# Supplementary Note: Single-Residue Mutations in a Nanobody Modelled Against a Bacterial Cupin

## The target and the starting binder

The target was a cupin from Alphaproteobacteria, possibly one domain of a longer protein. Cupins are a large family named for their barrel-shaped fold. The binder was a nanobody, a single antibody domain that meets its target mainly through three variable loops, CDR1 to CDR3. Residues in both chains are numbered sequentially along the sequences shown.

Target sequence: MAEQQYAKSGKPLGPIGTTILFENEHIRVWDISLPPKGHQPLHEHHHPYLIVPVSEGTSVMRWEDGHERQLVDVPGEVKYREASGGPHELFNLEDTEFKSILVEIKSAGSPK

Starting binder sequence: EVQLVESGGGLVQAGGSLRLSCVASGITSGLNNMAWYRQPPGNERDWVATIEGRNTVYADSVKGRFTVSRDNAKNTLYLQMNSLEPEDTATYYCWDESKDIWGQGTLVTVSS

Modelled complex:
Amino acid sequence: MAEQQYAKSGKPLGPIGTTILFENEHIRVWDISLPPKGHQPLHEHHHPYLIVPVSEGTSVMRWEDGHERQLVDVPGEVKYREASGGPHELFNLEDTEFKSILVEIKSAGSPK
Amino acid sequence: EVQLVESGGGLVQAGGSLRLSCVASGITSGLNNMAWYRQPPGNERDWVATIEGRNTVYADSVKGRFTVSRDNAKNTLYLQMNSLEPEDTATYYCWDESKDIWGQGTLVTVSS
Repeated sequence: MAEQQYAKSGKPLGPIGTTILFENEHIRVWDISLPPKGHQPLHEHHHPYLIVPVSEGTSVMRWEDGHERQLVDVPGEVKYREASGGPHELFNLEDTEFKSILVEIKSAGSPK
Repeated sequence: EVQLVESGGGLVQAGGSLRLSCVASGITSGLNNMAWYRQPPGNERDWVATIEGRNTVYADSVKGRFTVSRDNAKNTLYLQMNSLEPEDTATYYCWDESKDIWGQGTLVTVSS
């Protein structure tokens, strides 16, 4: 059982994705799937990551202080993001399924 | 110490144009995931535009009038604002989404 994670604000954090598709010592690959008009609860990234949209459409990211921005997803258009952006949530604005692939890039440790 | 400093705001007549600049200084390089927001007097901060990689996305209220661009050699993000309306009056902020760093803002006043 995974332990509950919390933001610095004390708010509970959900997972950064729906299903782990692949994992080794270097990367962790997630499927992110939301139903029509679905919502991904507050989550926080602790590794830099790639996002590869699978579905097309519009979604909204919202941060804890309430500011938001729109995303326009184009299938196959790779985006790179740093982990330091802070906790946020995601809203699918479409009447169709939202789907993206997220690739976490784990830090390489010193070999021992 | 990464800092974002906006400039280029001022008083302009309706129908006029302004170009805002956001200069990044400090240790970081690159302006890969940046946004412009604005806060009208007495209101909440509204999203204006985002540049992420080679993609640009605009709020409906500014589409066709505002253009975001980037000069990586100068570590500068620009917002070209044309056909300004009194409703565009606000303090404009740039935001580094990956690092969750905001500038101090530059005031734009559009008089009728």

All structures and binding outcomes described here were computed, not measured, and would need experimental confirmation.

The site lay mostly on strands of the cupin, with loop residues at its edges. Its chemistry was mixed. Target residues R69, K79 and R81 supplied positive charge, E77 and E82 supplied negative charge, and W63, H67 and V72 offered surfaces for packing.

In the starting model, binder residue E52 in CDR2 formed salt bridges with target R69, K79 and R81. In CDR3, binder E97 paired with R69 and packed against W63, W95 packed on W63 and H67, and D100 sat against G85. S98 lay against E82, and its backbone hydrogen-bonded to S84. Binder N55 hydrogen-bonded to E77, and V57 packed on V72. The framework also took part: Y37 and W102 packed on H67, Y37 also reached E68, and W47 covered R69 and Q70.

Each candidate below carried one mutation and was compared with the baseline, the best design up to that point.

## 1. G53N

For G53N against the cupin, the predicted effect on binding was favorable, and the mutant became the new baseline. Residue 53 lies in CDR2 of the binder. The glycine had made no steady contact with the target. The asparagine reached V78, K79 and Y80, though only lightly. A plausible reason for the gain is that a polar side chain now stood where glycine had none, but contacts this slight explain the result only in part.

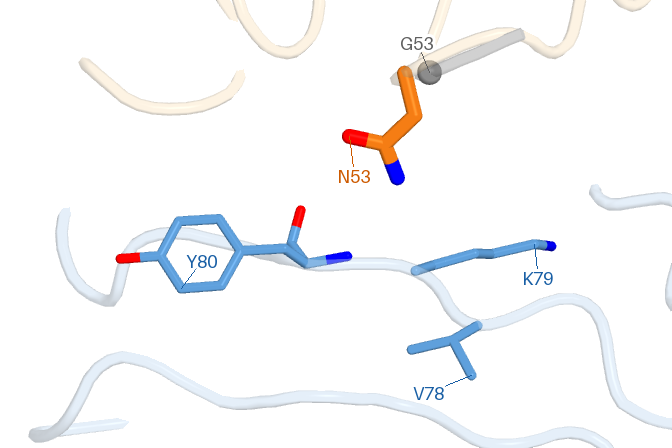
Close-up of G53N, with the old side chain in gray, the new one in orange and target residues V78, K79 and Y80 in blue. These views use one predicted model apiece and draw its polar contacts as dashes; the text follows the consensus of the predictions, so the two can differ.

## 2. S98D

If S98D were made, binding of this nanobody to the cupin would probably be improved; the mutation was carried forward. Position 98 is in CDR3. Serine had packed on target E82, while its backbone hydrogen-bonded to S84 and to the backbone of G85. Aspartate kept all of this, and its side chain added a hydrogen bond to the backbone of E82. Elsewhere, binder E52 gained a salt bridge with K79, and E97 gained one with R81. The extra hydrogen bond from a still-compact polar side chain probably contributed, although its share cannot be separated from that of the new salt bridges.

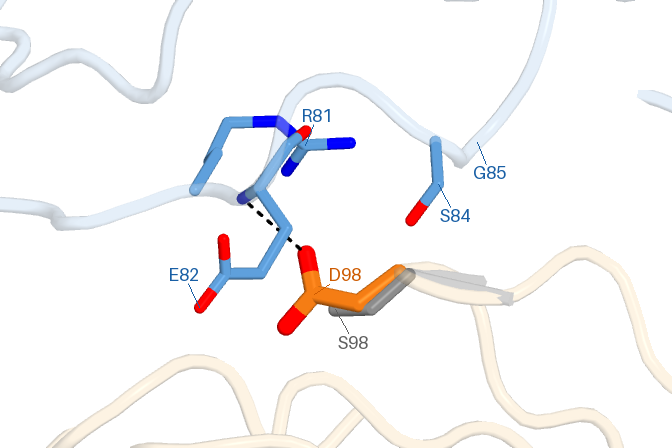
Close-up of S98D with target residues R81, E82, S84 and G85.

## 3. N55R

As for N55R, the binder ended up with better predicted binding, and the mutant replaced the baseline. In CDR2, N55 had hydrogen-bonded to target E77. Arginine formed a salt bridge with that same glutamate and also packed on V72. Binder E97 no longer packed against R69 in this model, but it kept its salt bridge there. The likely reason for the gain is charge: a positive side chain suits the negative E77 better than a neutral one does.

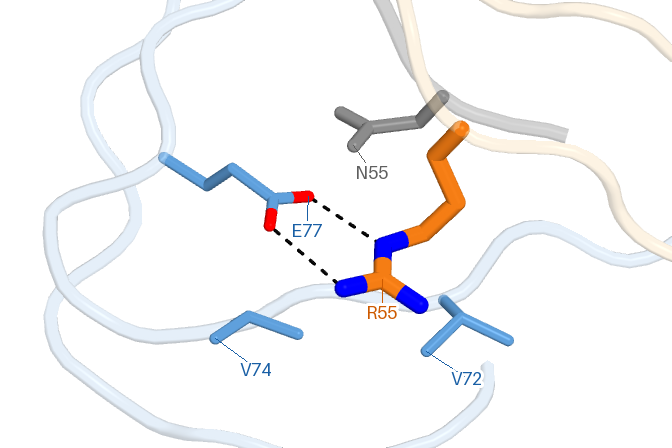
Close-up of N55R with target residues V72, V74 and E77.

## 4. R55F

Against the baseline, the R55F variant roughly tied on predicted affinity, so R55 was retained. The arginine had paired with target E77 and packed on V72. Phenylalanine gave up the salt bridge and the V72 contact, and packed on E77 and K79 instead. The broad aromatic ring may have recovered through packing about as much as was lost in charge pairing.

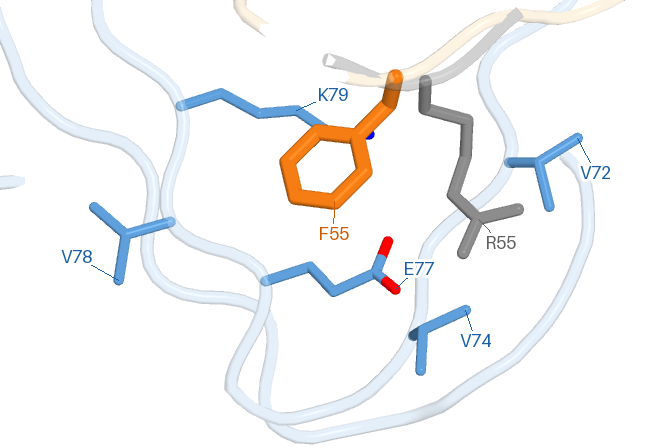
Close-up of R55F with target residues V72, V74, E77, V78 and K79.

## 5. D98F

Relative to the baseline, D98F was predicted to bind far worse, and D98 stayed in place. The aspartate had held the E82 backbone with its side chain, packed on E82, and made backbone hydrogen bonds to S84 and G85. Phenylalanine packed on R81 and E82 and kept the S84 bond, but lost the other two hydrogen bonds. Nearby, binder N33 lost its hydrogen bond to the backbone of Y80, and E52 lost both its packing and its salt bridge with K79. The larger side chain probably fitted poorly here and disturbed its neighbors.

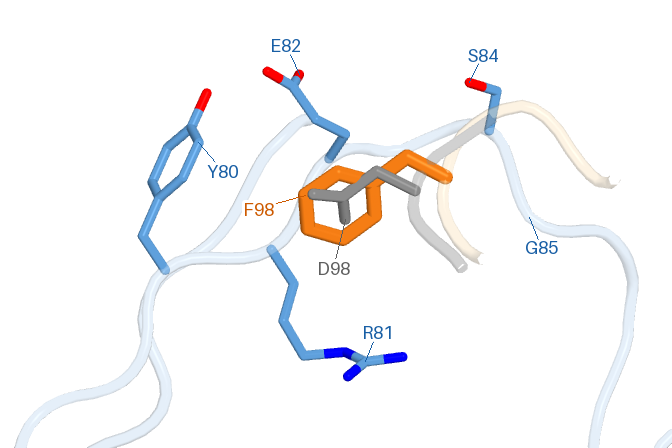
Close-up of D98F with target residues Y80, R81, E82, S84 and G85.

## 6. N53D

For N53D against the cupin, the prediction was essentially no effect on binding, and the baseline kept N53. By this stage the CDR2 asparagine packed on target K79, and its side chain hydrogen-bonded to the backbone of Y80. Aspartate made only a faint contact with Y80, and binder E52 lost its salt bridge with R81. On contacts alone a loss might have been expected, so the contacts do not explain the predicted tie.

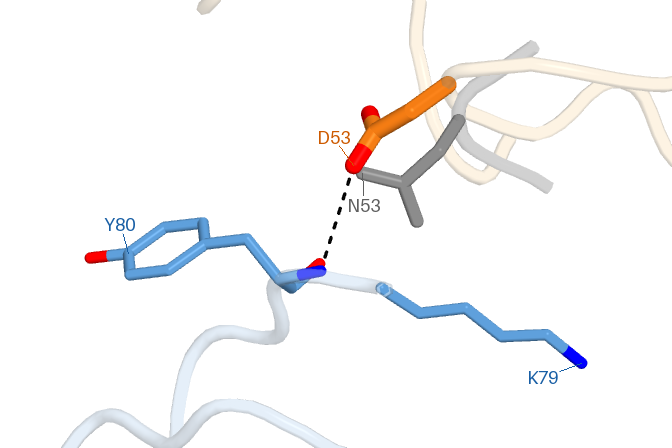
Close-up of N53D with target residues K79 and Y80.

## 7. E97L

If E97L were made, binding to the cupin would probably be badly compromised; the baseline was unchanged. The CDR3 glutamate had packed on target W63 and formed salt bridges with R69 and R81. With leucine, the modelling gave no reliable placement of the binder, so there are no new contacts to compare. Leucine carries no charge, and the likely problem is that it left the two arginines without their partner.

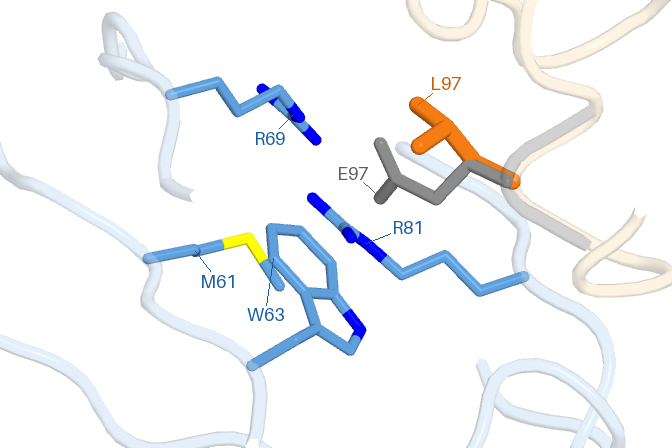
Close-up of E97L, laid onto the earlier design's pose, with target residues M61, W63, R69 and R81.

## 8. E52P

As for E52P, the binder ended up with far worse predicted binding, and E52 was kept. This CDR2 glutamate had formed salt bridges with R69, K79 and R81 and packed on K79. Proline packed on V74 and E77 instead, in a model where the binder sat differently on the target. Losing the negative charge that faced three basic residues is a reasonable explanation, though the shifted pose makes a contact-by-contact comparison unsafe.

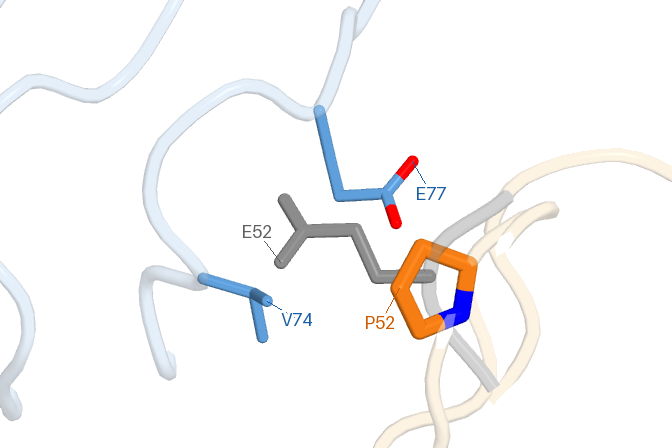
Close-up of E52P, with the old binder laid onto the new pose, and target residues V74 and E77.

## 9. E97R

Against the baseline, the E97R variant lost heavily on predicted affinity and was not adopted. Glutamate at 97 had bridged target R69 and R81 while packing on W63. Arginine reversed the charge, and the model no longer settled on a dependable pose. A positive side chain facing two arginines would be expected to repel them, which probably accounts for the loss.

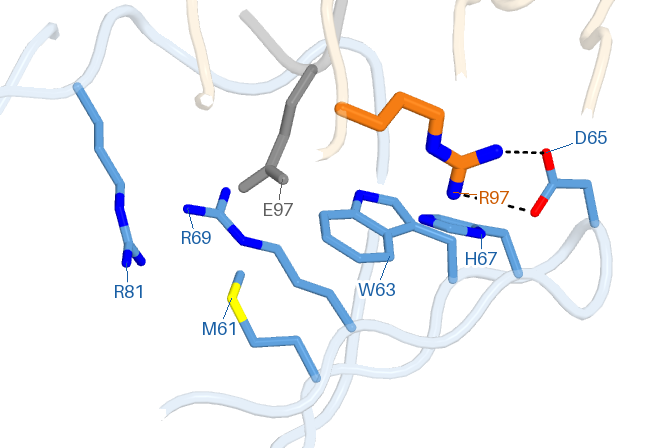
Close-up of E97R with target residues M61, W63, D65, H67, R69 and R81.

## 10. E97W

Relative to the baseline, E97W was predicted to bind far worse, so E97 remained. The glutamate's contacts were those already described: packing on W63 and salt bridges with R69 and R81. Tryptophan might have been expected to stack on W63, but no trustworthy pose emerged to show whether it did. The likely reason for the loss is that an aromatic side chain, however large its surface, cannot replace the negative charge.

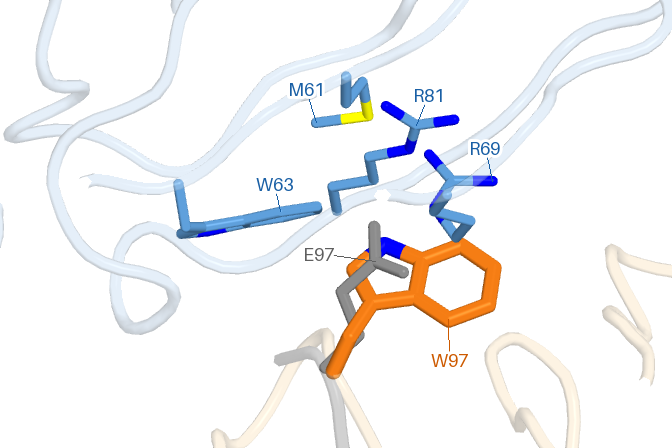
Close-up of E97W with target residues M61, W63, R69 and R81.

## 11. E97Q

For E97Q against the cupin, the predicted effect was strongly unfavorable, and the baseline stood. Glutamine is nearly the same size and shape as glutamate and remains polar, but it is neutral. The salt bridges to R69 and R81 were therefore no longer possible, and the binder was again not placed with confidence. Because so little else changed, this mutation points most directly to the charge itself as the feature that mattered.

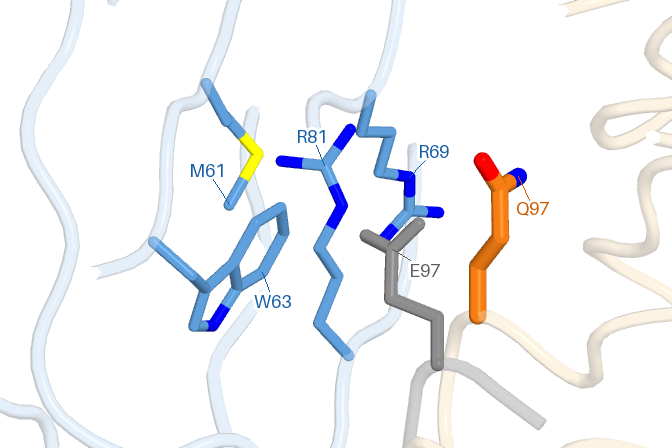
Close-up of E97Q with target residues M61, W63, R69 and R81.

## 12. D98K

If D98K were made, binding would probably be severely compromised; D98 was retained. Lysine still packed on target E82, and its backbone still bonded to S84. The side-chain hydrogen bond to the E82 backbone and the backbone bond with G85 were gone. So were the hydrogen bonds from binder N33 and N53 to the backbone of Y80, and the salt bridge from E97 to R81. Lysine's positive charge beside E82 did not offset these losses in the prediction, and its longer side chain probably fitted poorly at this spot.

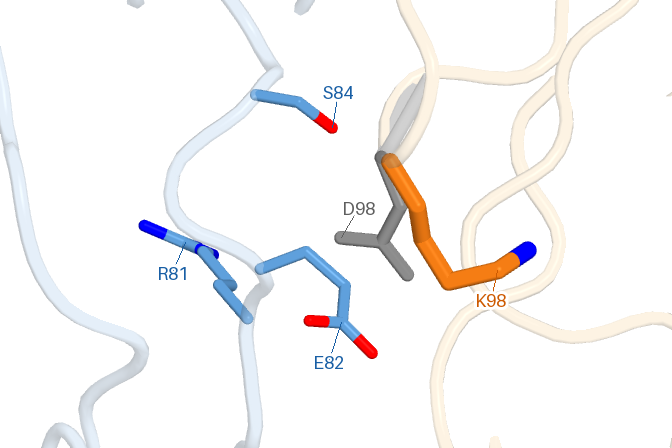
Close-up of D98K with target residues R81, E82 and S84.

## 13. E52K

As for E52K, the binder ended up with far worse predicted binding, and the baseline kept its glutamate. E52 had faced R69, K79 and R81 on the target, pairing with all three. Lysine put a positive charge among these positive residues, and no pose could be assigned with confidence. Charge repulsion is the probable cause.

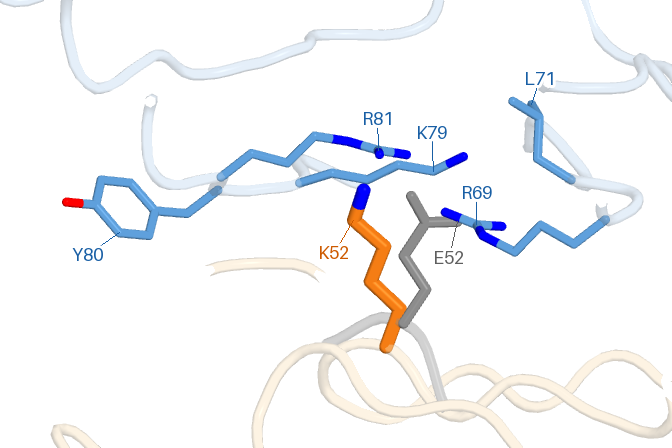
Close-up of E52K, laid onto the earlier design's pose, with target residues R69, L71, K79, Y80 and R81.

## 14. D98Y

Against the baseline, the D98Y variant lost by a wide margin on predicted affinity and was set aside. Tyrosine packed on E82 and kept the backbone bond to S84, but it lost the aspartate's side-chain bond to the E82 backbone and the backbone bond with G85. Binder N53 also lost its contacts with K79 and Y80, and E97 lost its salt bridge with R81. Tyrosine can form hydrogen bonds, so polarity alone was evidently not enough; its bulk is the likelier difficulty.

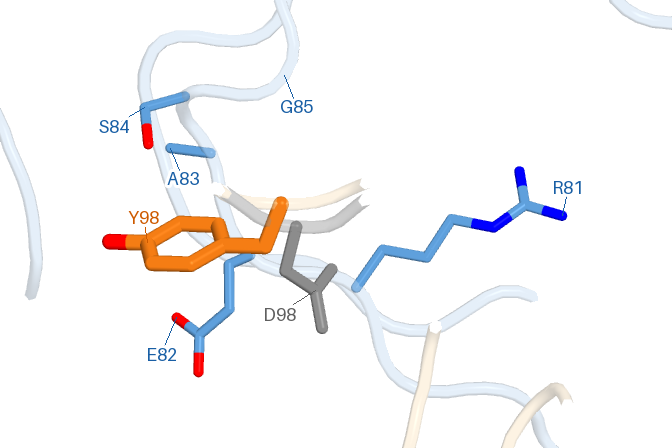
Close-up of D98Y with target residues R81, E82, A83, S84 and G85.

## 15. E97D

Relative to the baseline, E97D was predicted to bind worse, and E97 was kept. Aspartate preserved the negative charge, the packing on W63 and the salt bridges with R69 and R81. The only loss seen was elsewhere, where binder N53 no longer hydrogen-bonded to the backbone of Y80. Aspartate is one carbon shorter than glutamate, which may have made the same contacts less favorable, but the contacts themselves do not settle the matter.

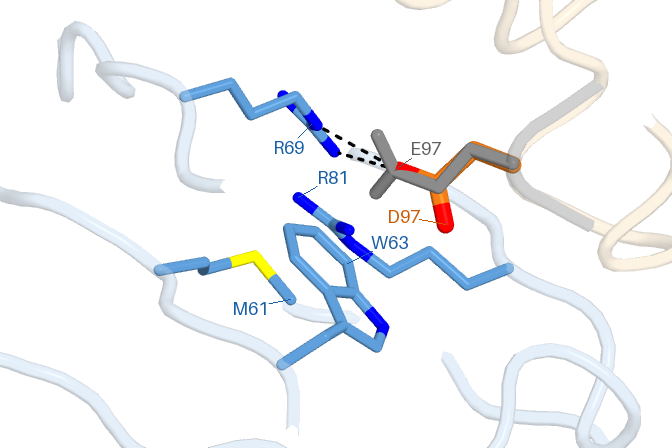
Close-up of E97D with target residues M61, W63, R69 and R81.

## 16. D98L

For D98L against the cupin, the predicted effect was strongly unfavorable, and the baseline was left as it was. Leucine made only glancing contact with Y80 and E82, and every hydrogen bond the aspartate had made was lost. Binder N53 also lost its packing on K79 and its hydrogen bond to the backbone of Y80. A bulkier, nonpolar side chain probably could not take the aspartate's place.

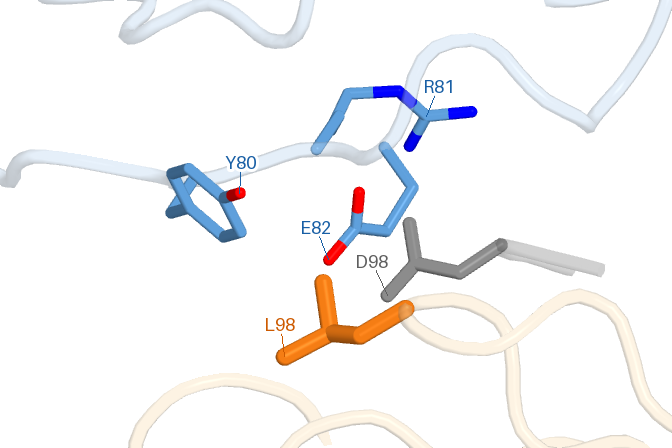
Close-up of D98L with target residues Y80, R81 and E82.

## The final design

The best design carried G53N, S98D and N55R together, and it was predicted to bind far better than the starting nanobody.

Final binder sequence: EVQLVESGGGLVQAGGSLRLSCVASGITSGLNNMAWYRQPPGNERDWVATIENRRTVYADSVKGRFTVSRDNAKNTLYLQMNSLEPEDTATYYCWDEDKDIWGQGTLVTVSS

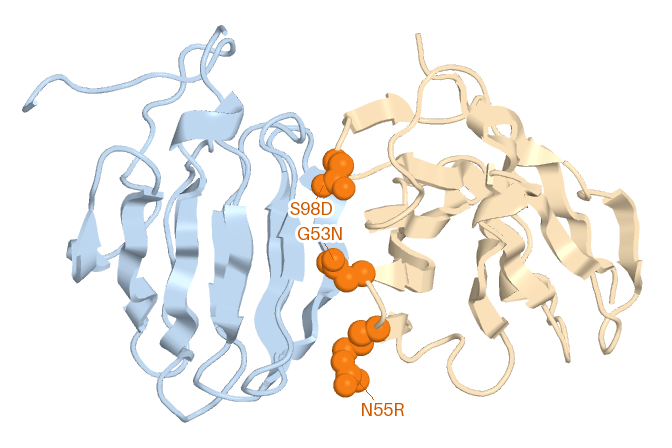
The whole final complex, with the target in pale blue, the binder in pale orange and the side chains that differ from the start shown as orange spheres.

## What this target wants from a binder

The predictions favor negative charge opposite the target's basic cluster of R69, K79 and R81. At binder position 97, glutamate was predicted to be best: aspartate ranked worse, and leucine, glutamine, tryptophan and arginine all ranked far worse. Position 52 also favored glutamate over lysine and proline, though proline changed the pose as well.

Position 98, beside E82, S84 and G85, favored a compact polar side chain. Aspartate was predicted to be better than serine, while phenylalanine, tyrosine, leucine and lysine were all predicted to be far worse than aspartate. Bulk is best avoided there, whether it is greasy, aromatic or charged.

The neighboring CDR2 positions were more forgiving. At 55, arginine opposite E77 was favored over asparagine, and phenylalanine was predicted to do about as well as arginine. At 53, asparagine was favored over glycine, and aspartate was roughly its equal.

Y37, W47, V57, W95, D100 and W102 of the binder also touched the target in the final model, as did N33 and T50. None of these was varied, so their importance is inferred from contacts alone. The course the predictions favor is to preserve them while keeping glutamate at 52 and 97 and a small polar residue, ideally aspartate, at 98.